# Antibody replacements against a Clostridium cochlearium helix-turn-helix regulator

The surface this antibody covers is largely helical, with leucine, isoleucine and aromatic side chains lying among polar and charged ones. It belongs to a helix-turn-helix transcriptional regulator from Clostridium cochlearium, and the sequence shown may be a single domain. All structures here are computed, so every effect on binding is a prediction rather than a measurement.

Target: MLSQEKMKFLRILHGISQKELAKEIGCTRNHISMVENRNNVCTEDFYNKYIKAIYKISSAKNEVIEDKVAEVQTELKNIKNK

Starting antibody Fv: VH: EVQLVESGGGLVKPGGSLKLSCTASGFGFKDYLMSWVRQTPEKRLEWVAFISKKEDYQYYPDTVKGRFTISRDNAENTLYLQMSSLKSEDTAIYYCARQLSPYKDYWGLGTTLTVSS VL: DIQMTQSPSSLSASLGGRVTITCKASQDLRYMLAWYQHKPGKGPRLLIHYRNNLPPGIPSRFSGSGSGRDYSFSISNLEPEDVATYYCLQLLDWISFGAGTKLELK

Co-folded model of the target and the binder:
Amino acid sequence: MLSQEKMKFLRILHGISQKELAKEIGCTRNHISMVENRNNVCTEDFYNKYIKAIYKISSAKNEVIEDKVAEVQTELKNIKNK
Amino acid sequence: EVQLVESGGGLVKPGGSLKLSCTASGFGFKDYLMSWVRQTPEKRLEWVAFISKKEDYQYYPDTVKGRFTISRDNAENTLYLQMSSLKSEDTAIYYCARQLSPYKDYWGLGTTLTVSS
Amino acid sequence: DIQMTQSPSSLSASLGGRVTITCKASQDLRYMLAWYQHKPGKGPRLLIHYRNNLPPGIPSRFSGSGSGRDYSFSISNLEPEDVATYYCLQLLDWISFGAGTKLELK
Repeated sequence: MLSQEKMKFLRILHGISQKELAKEIGCTRNHISMVENRNNVCTEDFYNKYIKAIYKISSAKNEVIEDKVAEVQTELKNIKNK
Repeated sequence: EVQLVESGGGLVKPGGSLKLSCTASGFGFKDYLMSWVRQTPEKRLEWVAFISKKEDYQYYPDTVKGRFTISRDNAENTLYLQMSSLKSEDTAIYYCARQLSPYKDYWGLGTTLTVSS
Repeated sequence: DIQMTQSPSSLSASLGGRVTITCKASQDLRYMLAWYQHKPGKGPRLLIHYRNNLPPGIPSRFSGSGSGRDYSFSISNLEPEDVATYYCLQLLDWISFGAGTKLELK
């Protein structure tokens, strides 16, 4: 099992909010926060749900929206500078 | 066009320090996770540092932890890597990388660090 | 501390052909693996991440497969622009790369 600090890094690396992850697992955002910050234990069952949810969200996530927003902001800046 | 331009590489003796910079343009820099990745002379690739959008989280592998510090200036669209206690093993081309989860889709051309007596 | 064993270290193949590169991890990756292409004078490019997800603009002749500790990457209908070094990358326990596979054309 990854350490609880490494679990937090895994979630951040994959661009997933605590709220998104909690929704997929079926727990509260606060529960995610307490586990990641070592304020609660991480059971093997919870760990497996956590990792499975990271994969499921990441493989299905639509990153085009975030990238498209950045492109639009750049285009608007270029128009303004004309 | 998206651009990431690294600078600050050079020749340093063991035990020395150096600060790398990466200037970003053509995208909303503050909205992206950023990393430093290096390629060794043996052509291996290694992640060496990671920083969140708001600079509230940084992560380092054990090989550089305590010696390297990643930081960012979102007002100046610039990413930094402060390196100290440099070793010959730190010799590499250092790339600035933009991360879009699940895609890491933009890397700069790199800047070269050589650590040699 | 996940170790990645990538093979072969180099290979040579003909235009229009097919090649397969493999990576074995020291632990189950839970599909958290990616494939990168690196050409001299350019930054690395993501080709595939998580098992077989292709970013926009990556041709379908690139494919990935595998599970657990054992993963494969294939290129079909090889083109001259595919001459590069290819790396696998695990995304589960920090980040670590395979040693790379240099692809050359005959």

Numbering runs sequentially along each chain, without an antibody numbering scheme. Each trial modifies the incumbent, the best design so far, and is compared with it.

## Trial 1: heavy-chain Leu100Ile, Pro102Gln and Asp105Trp

With Leu100Ile, Pro102Gln and Asp105Trp in the CDR-H3 loop, predicted affinity is lower. None of the original residues contacts the target steadily. Gln102 meets target His14 and hydrogen-bonds to the Ser58 backbone, while Ile100 and Trp105 only graze the surface. These added contacts do not explain the decline, and the starting design stays.

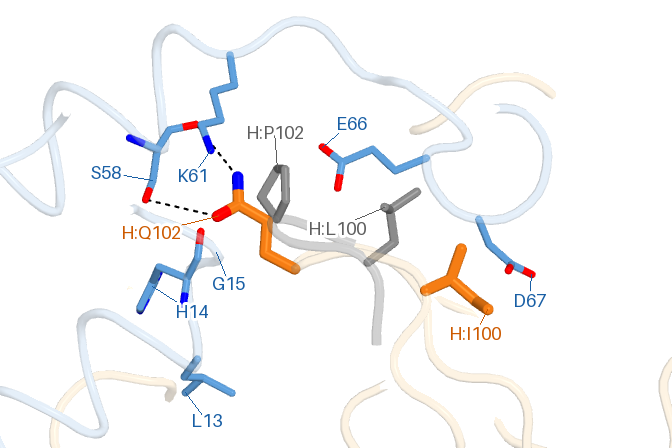
Heavy-chain Pro102Gln and Leu100Ile, with old side chains in gray, new ones in orange, and target residues including His14, Ser58 and Glu66 in blue. In every panel, a dashed line is a polar contact in that particular model; the description keeps to bonds found in a majority of the models.

## Trial 2: heavy-chain Pro102Gly

Pro102Gly alone is predicted to strengthen binding and enters the incumbent. Where proline had no lasting contact, glycine forms a backbone-to-backbone hydrogen bond with target Leu13. Removing proline's ring frees an amide NH and loosens the loop, either of which may help.

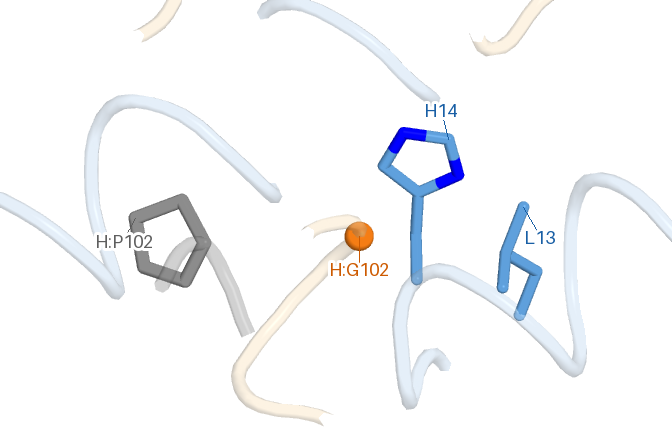
Heavy-chain Pro102Gly by target Leu13 and His14, with the old binder overlaid on the new pose.

## Trial 3: light-chain Met32Phe and Leu91Thr

The design with Met32Phe in CDR-L1 and Leu91Thr in CDR-L3 is predicted to bind more tightly, so both carry forward. Phe32 keeps methionine's contacts with target Ile54 and Tyr55 and adds Leu10 and His14. Leu91 only brushed the target, whereas Thr91 rests against Leu13 and hydrogen-bonds to His14. The broad ring and the small hydroxyl each plausibly fit better, but their contributions cannot be separated.

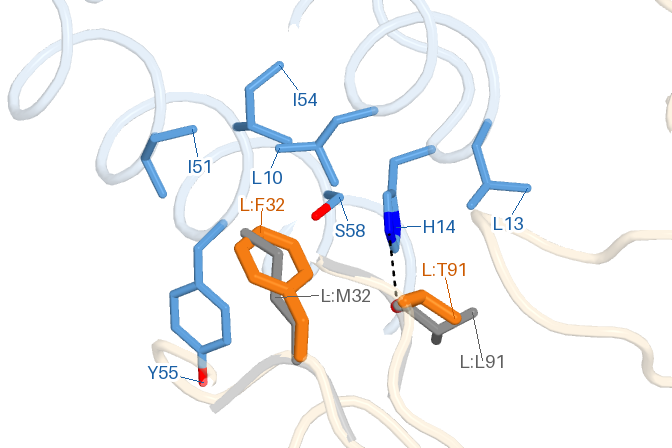
Light-chain Met32Phe and Leu91Thr with target Leu10, Leu13, His14, Ile54 and Tyr55.

## Trial 4: light-chain Arg30His and Tyr31Asn

Arg30His and Tyr31Asn in CDR-L1 leave predicted affinity about the same, and neither is kept. His30 retains contact with target Ile51 but loses arginine's hydrogen bond to Asn48. Asn31 still touches target Tyr55, which gains a hydrogen bond from the light-chain Tyr50 backbone, perhaps offsetting the loss.

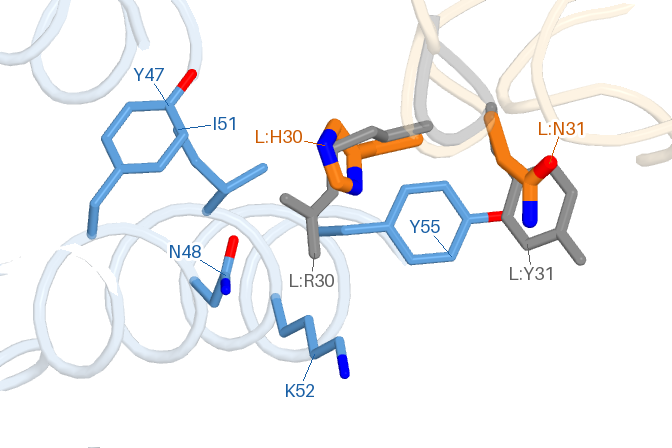
Light-chain Arg30His and Tyr31Asn near target Asn48, Ile51 and Tyr55.

## Trial 5: light-chain Asp93Arg

Predicted binding hardly changes with Asp93Arg in CDR-L3, so aspartate remains. Both residues lie against target Leu2 and Lys6, but arginine trades a salt bridge with Lys6 for a close pair of positive charges. That bridge apparently contributes little.

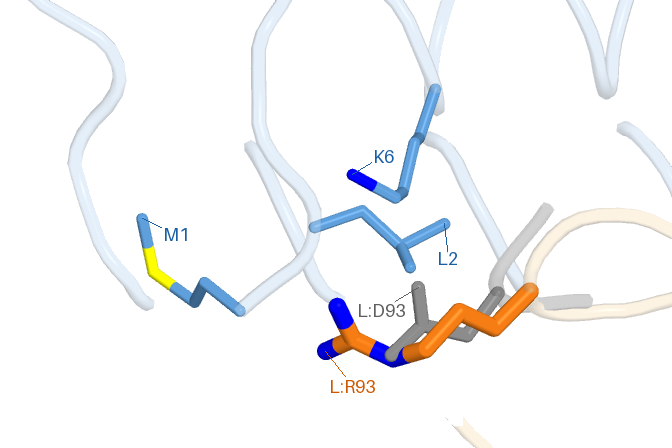
Light-chain Asp93Arg beside target Leu2 and Lys6.

## Trial 6: heavy-chain Leu33His and Ser101Asn, light-chain Ile95Phe

Together, Leu33His in CDR-H1, Ser101Asn in CDR-H3 and Ile95Phe in CDR-L3 are predicted to boost binding, giving a new incumbent. His33 turns marginal contact into packing against target Leu13 and a hydrogen bond to the Ile12 backbone. Asn101 exchanges serine's bond to target Asn62 for one to Ser58 and also meets His14. Phe95 covers target Phe9 and Leu13, as isoleucine did.

Elsewhere, light-chain Tyr50 loses its bond to target His14 but gains bonds to Tyr55 and the Ser58 backbone, and light-chain Asn53 bonds to target Glu66. This reorganized polar network may explain the gain, though no single replacement can claim it.

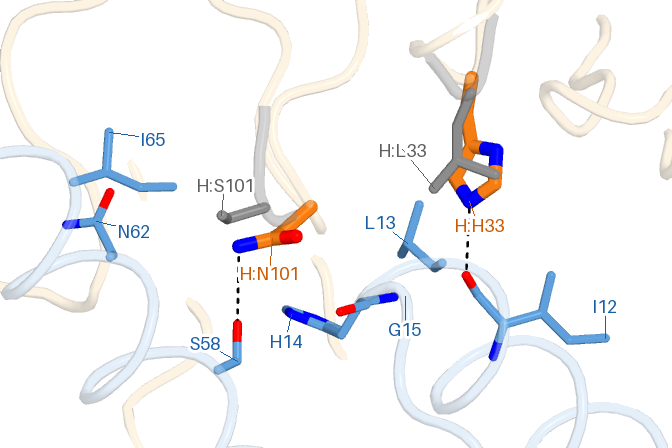
Heavy-chain Ser101Asn and Leu33His among target Ile12, Leu13, His14, Ser58 and Asn62.

## Trial 7: heavy-chain Leu100Gly, light-chain Asn53Arg

Leu100Gly in CDR-H3 with Asn53Arg in CDR-L2 is predicted to weaken binding, and the incumbent stands. Gly100 gives up a faint contact with target Asn62. Arg53 loses the hydrogen bond to target Glu66 and merely skims that region. Heavy-chain packing against target Leu13 and His14 also thins, possibly because glycine here makes the loop too mobile.

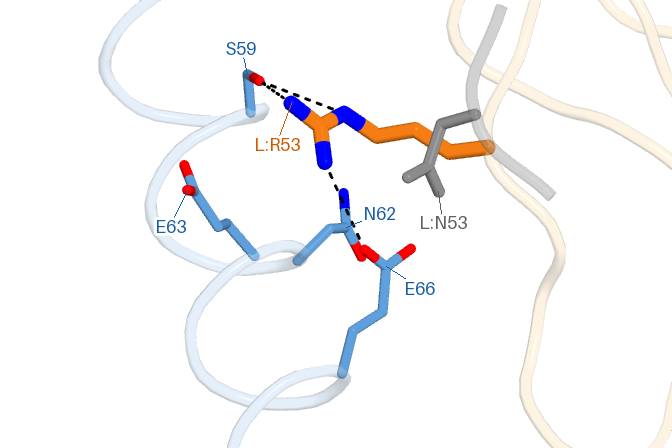
Light-chain Asn53Arg near target Ser59, Glu63 and Glu66.

## Trial 8: light-chain Phe32Trp and Phe95Leu

Predicted affinity is far lower with Phe32Trp and Phe95Leu, so both phenylalanines stay. Despite its size, Trp32 loses target Leu10 and Ile51. Leu95 keeps target Phe9 but loses Leu13, and heavy-chain Asn101 lets go of target His14 and Ser58. Tryptophan may be too bulky, leucine too small, or both.

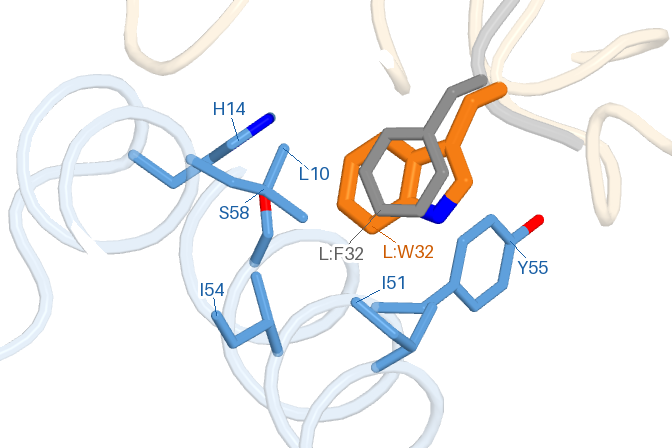
Light-chain Phe32Trp with target Leu10, His14, Ile51, Ile54 and Tyr55.

## Trial 9: light-chain Asn53Arg

On its own, Asn53Arg leaves predicted binding essentially level and is not adopted. The hydrogen bond to target Glu66 becomes a salt bridge, with added packing against Glu63. The cost of pulling charges from water may cancel their attraction. This result suggests that the decline in trial 7 comes from heavy-chain Leu100Gly or from the combination.

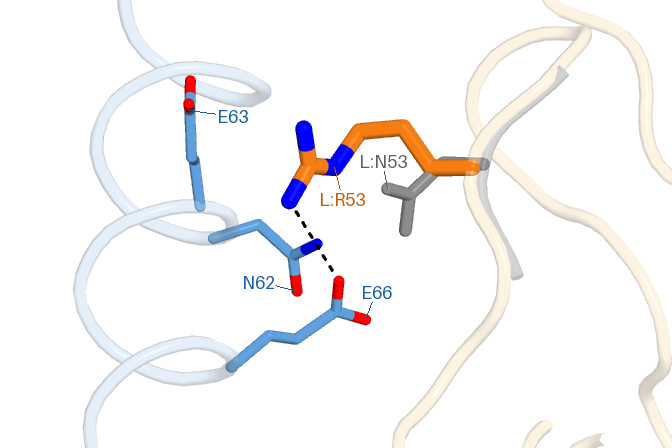
Light-chain Asn53Arg beside target Asn62, Glu63 and Glu66.

## Trial 10: heavy-chain Gln58Lys, light-chain Tyr31Asn and Phe32Leu

Combining Gln58Lys in CDR-H2 with Tyr31Asn and Phe32Leu in CDR-L1 is predicted to diminish binding, and all are dropped. Heavy-chain position 58 has no stable contact either way. Asn31 loses target Tyr55, and Leu32 disengages from the entire patch that phenylalanine covered. Because Asn31 is tolerated in trial 4, the missing ring at position 32 is the likelier cause.

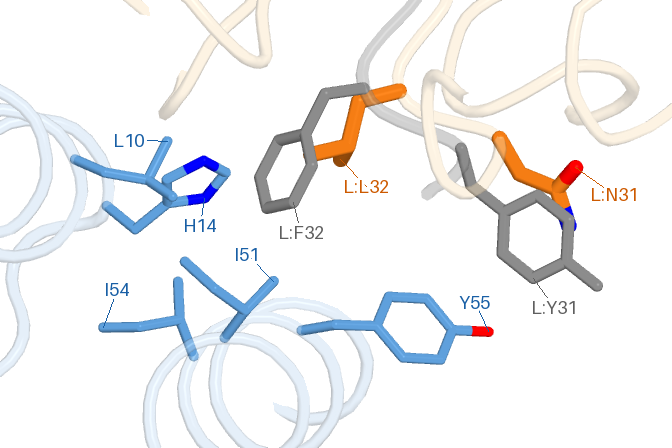
Light-chain Phe32Leu and Tyr31Asn with target Leu10, His14, Ile54 and Tyr55.

## Trial 11: heavy-chain Tyr57Thr and Tyr59Leu

With Tyr57Thr and Tyr59Leu in CDR-H2, the antibody is predicted to bind more weakly, so the tyrosines remain. Thr57 touches target Phe9 in place of Lys8 and Ile12, while Leu59 preserves contact with Phe9. The smaller side chains probably cover this helix less well, and hydrogen bonds to target Tyr55 and Ser58 also disappear elsewhere.

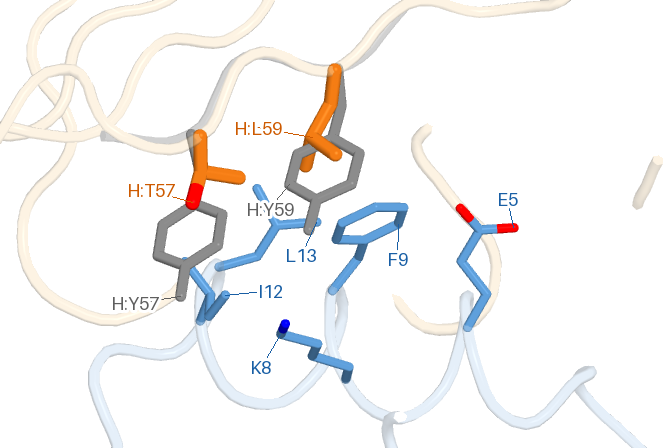
Heavy-chain Tyr59Leu and Tyr57Thr along target Lys8, Phe9 and Ile12.

## Trial 12: heavy-chain Ser52Asn

Predicted binding is weaker after Ser52Asn in CDR-H2, and serine stays. Serine had no persistent contact, and asparagine only grazes target Ile12, which explains little. The cost may be indirect, since the light chain loses contacts with target Tyr55, Glu66 and Val69, although it gains one with Asn62.

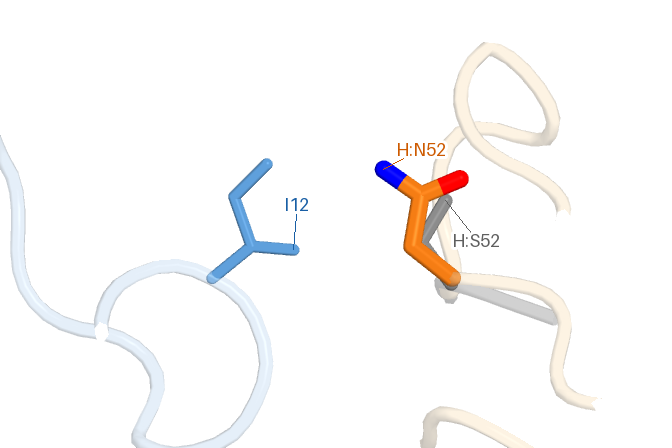
Heavy-chain Ser52Asn next to target Ile12.

## Trial 13: heavy-chain Gly102Ser, light-chain Phe32Leu and Pro55Asn

Gly102Ser, Phe32Leu and the CDR-L2 replacement Pro55Asn are predicted to weaken binding greatly, leaving the incumbent in place. Ser102 brushes target Leu13 and His14, much as glycine now does, and Asn55 loses a slight contact with target Glu66. Leu32 again disengages, and light-chain Tyr50 loses contacts with target Tyr55 and Ser58. Lost aromatic packing probably contributes, perhaps compounded by altered loop shapes.

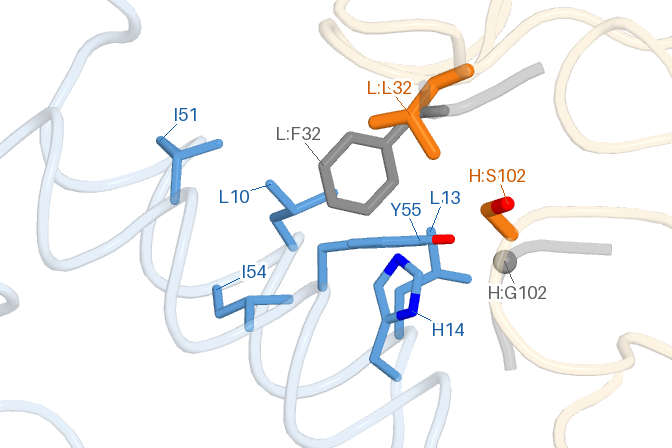
Light-chain Phe32Leu and heavy-chain Gly102Ser with target Leu13, His14, Ile54 and Tyr55.

## Trial 14: light-chain Arg30His and Asn53Arg

Pairing Arg30His with Asn53Arg makes no appreciable difference to predicted affinity, and neither carries forward. His30 again keeps target Ile51 while losing Asn48. Arg53 replaces the hydrogen bond to target Glu66 with packing and a salt bridge to Glu63. Both positions seem tolerant of these exchanges.

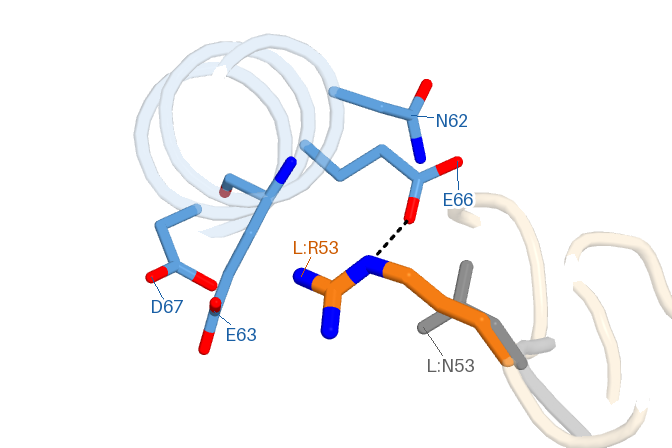
Light-chain Asn53Arg with target Glu63, Glu66 and Asp67.

## Trial 15: light-chain Leu92Phe

Leu92Phe in CDR-L3 is predicted to bind about as well as the incumbent, which is retained. The ring adds target Leu10 to leucine's contacts with Leu2 and Ile51, but light-chain Phe32 loses target Ile54. Packing may simply be redistributed.

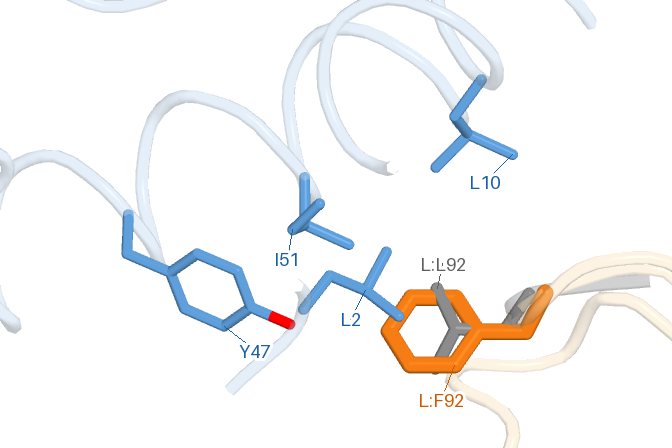
Light-chain Leu92Phe among target Leu2, Leu10, Tyr47 and Ile51.

## Trial 16: heavy-chain Asn101Gly, light-chain Tyr31Phe and Leu92Arg

Predicted binding is much weaker with Asn101Gly, Tyr31Phe and Leu92Arg, and none is kept. Gly101 forfeits the hydrogen bond to target Ser58 and firm contact with His14, while Phe31 loses target Tyr55. Arg92 hydrogen-bonds to that tyrosine but abandons target Leu2 and Ile51. Removing a polar anchor and putting charge in a nonpolar site could both be costly.

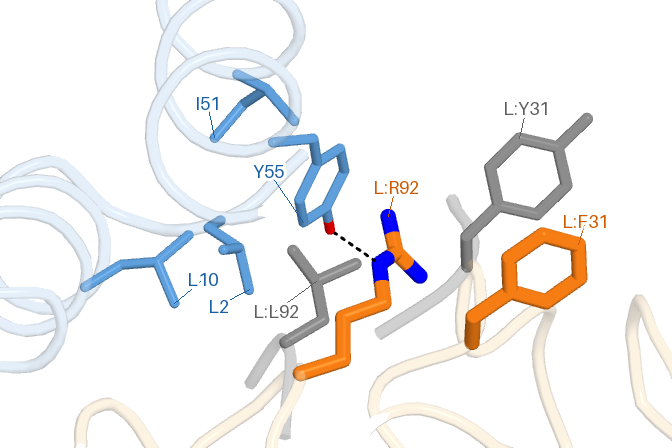
Light-chain Leu92Arg and Tyr31Phe near target Leu2, Ile51 and Tyr55.

## Trial 17: heavy-chain Gly102Ser, light-chain Phe32Leu and Trp94Thr

Gly102Ser and Phe32Leu, joined by Trp94Thr in CDR-L3, are predicted to diminish binding sharply, so the incumbent holds. The antibody shifts on the target. Ser102 makes a backbone hydrogen bond with target Leu13, but Leu32 retains only target His14 and Tyr55, and Thr94 leaves target Lys6 and Phe9 for Leu13. The new contacts apparently cannot make up for losing both aromatic side chains.

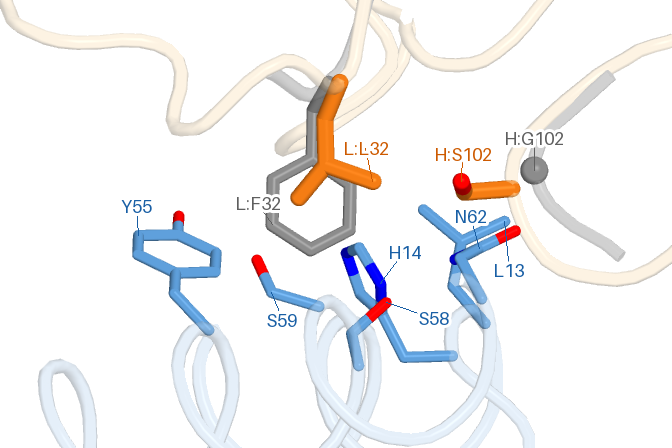
Light-chain Phe32Leu and heavy-chain Gly102Ser by target Leu13, His14 and Tyr55, with the old binder overlaid on the new pose.

## Trial 18: heavy-chain Gln99Ile, light-chain Leu92Phe

Predicted affinity is roughly unchanged by Gln99Ile in CDR-H3 plus Leu92Phe, and neither is adopted. Ile99 firms up a glancing contact with target Leu13, and Phe92 again adds target Leu10. Meanwhile, heavy-chain Asn101 switches to backbone hydrogen bonds with target His14 and Ser58, and light-chain Tyr50 loses its bond to target Tyr55. Gains and losses seem to balance.

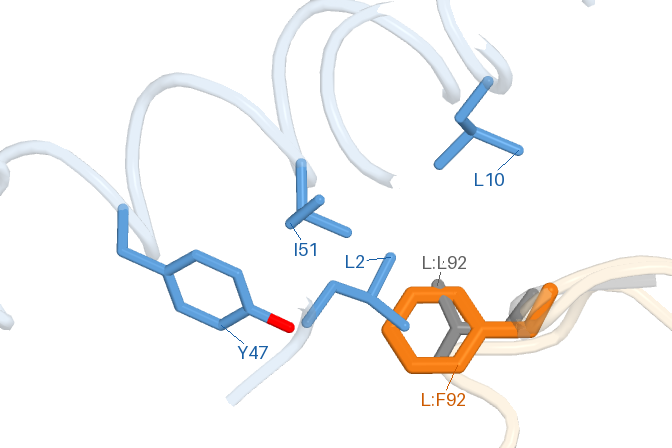
Light-chain Leu92Phe beside target Leu2, Leu10 and Ile51.

## The resulting design

The best design comes from trial 6 and is predicted to bind far more tightly than the start. It carries heavy-chain Leu33His, Ser101Asn and Pro102Gly, with light-chain Met32Phe, Leu91Thr and Ile95Phe.

Final design: VH: EVQLVESGGGLVKPGGSLKLSCTASGFGFKDYHMSWVRQTPEKRLEWVAFISKKEDYQYYPDTVKGRFTISRDNAENTLYLQMSSLKSEDTAIYYCARQLNGYKDYWGLGTTLTVSS VL: DIQMTQSPSSLSASLGGRVTITCKASQDLRYFLAWYQHKPGKGPRLLIHYRNNLPPGIPSRFSGSGSGRDYSFSISNLEPEDVATYYCLQTLDWFSFGAGTKLELK

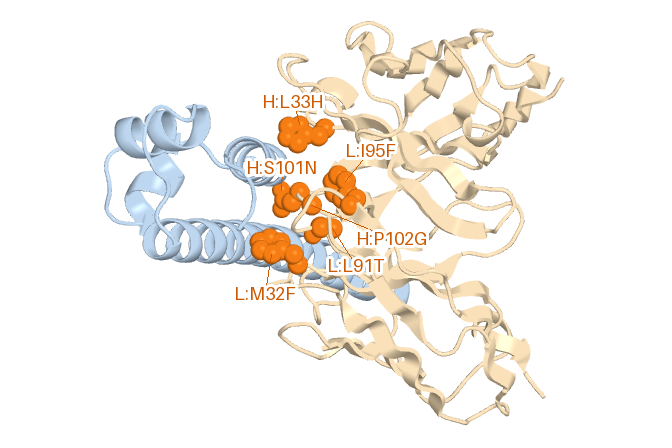
The final complex, with the target in pale blue, the binder in pale orange, and side chains that differ from the start as orange spheres.

## What this target wants from a binder

The predictions favor aromatic cover over the target's nonpolar surface. Light-chain Phe32 spans target Leu10, His14, Ile51, Ile54 and Tyr55. Light-chain Trp94 and Phe95 join heavy-chain Phe50, Tyr57 and Tyr59 around target Phe9, Ile12 and Leu13. Leucine or phenylalanine suits light-chain position 92, facing target Leu2 and Ile51.

They also favor glycine at heavy-chain position 102 and polar groups placed to hydrogen-bond: heavy-chain His33 to the target Ile12 backbone, and heavy-chain Asn101 and light-chain Tyr50 to target Ser58. New salt bridges to target Glu63 or Glu66 bring no clear predicted gain.

The predictions argue against asparagine at heavy-chain position 52. With less certainty, because the replacements come in groups, they also disfavor leucine or tryptophan at light-chain 32, arginine at light-chain 92, glycine at heavy-chain 100 or 101, and shrinking the aromatic side chains around target Phe9.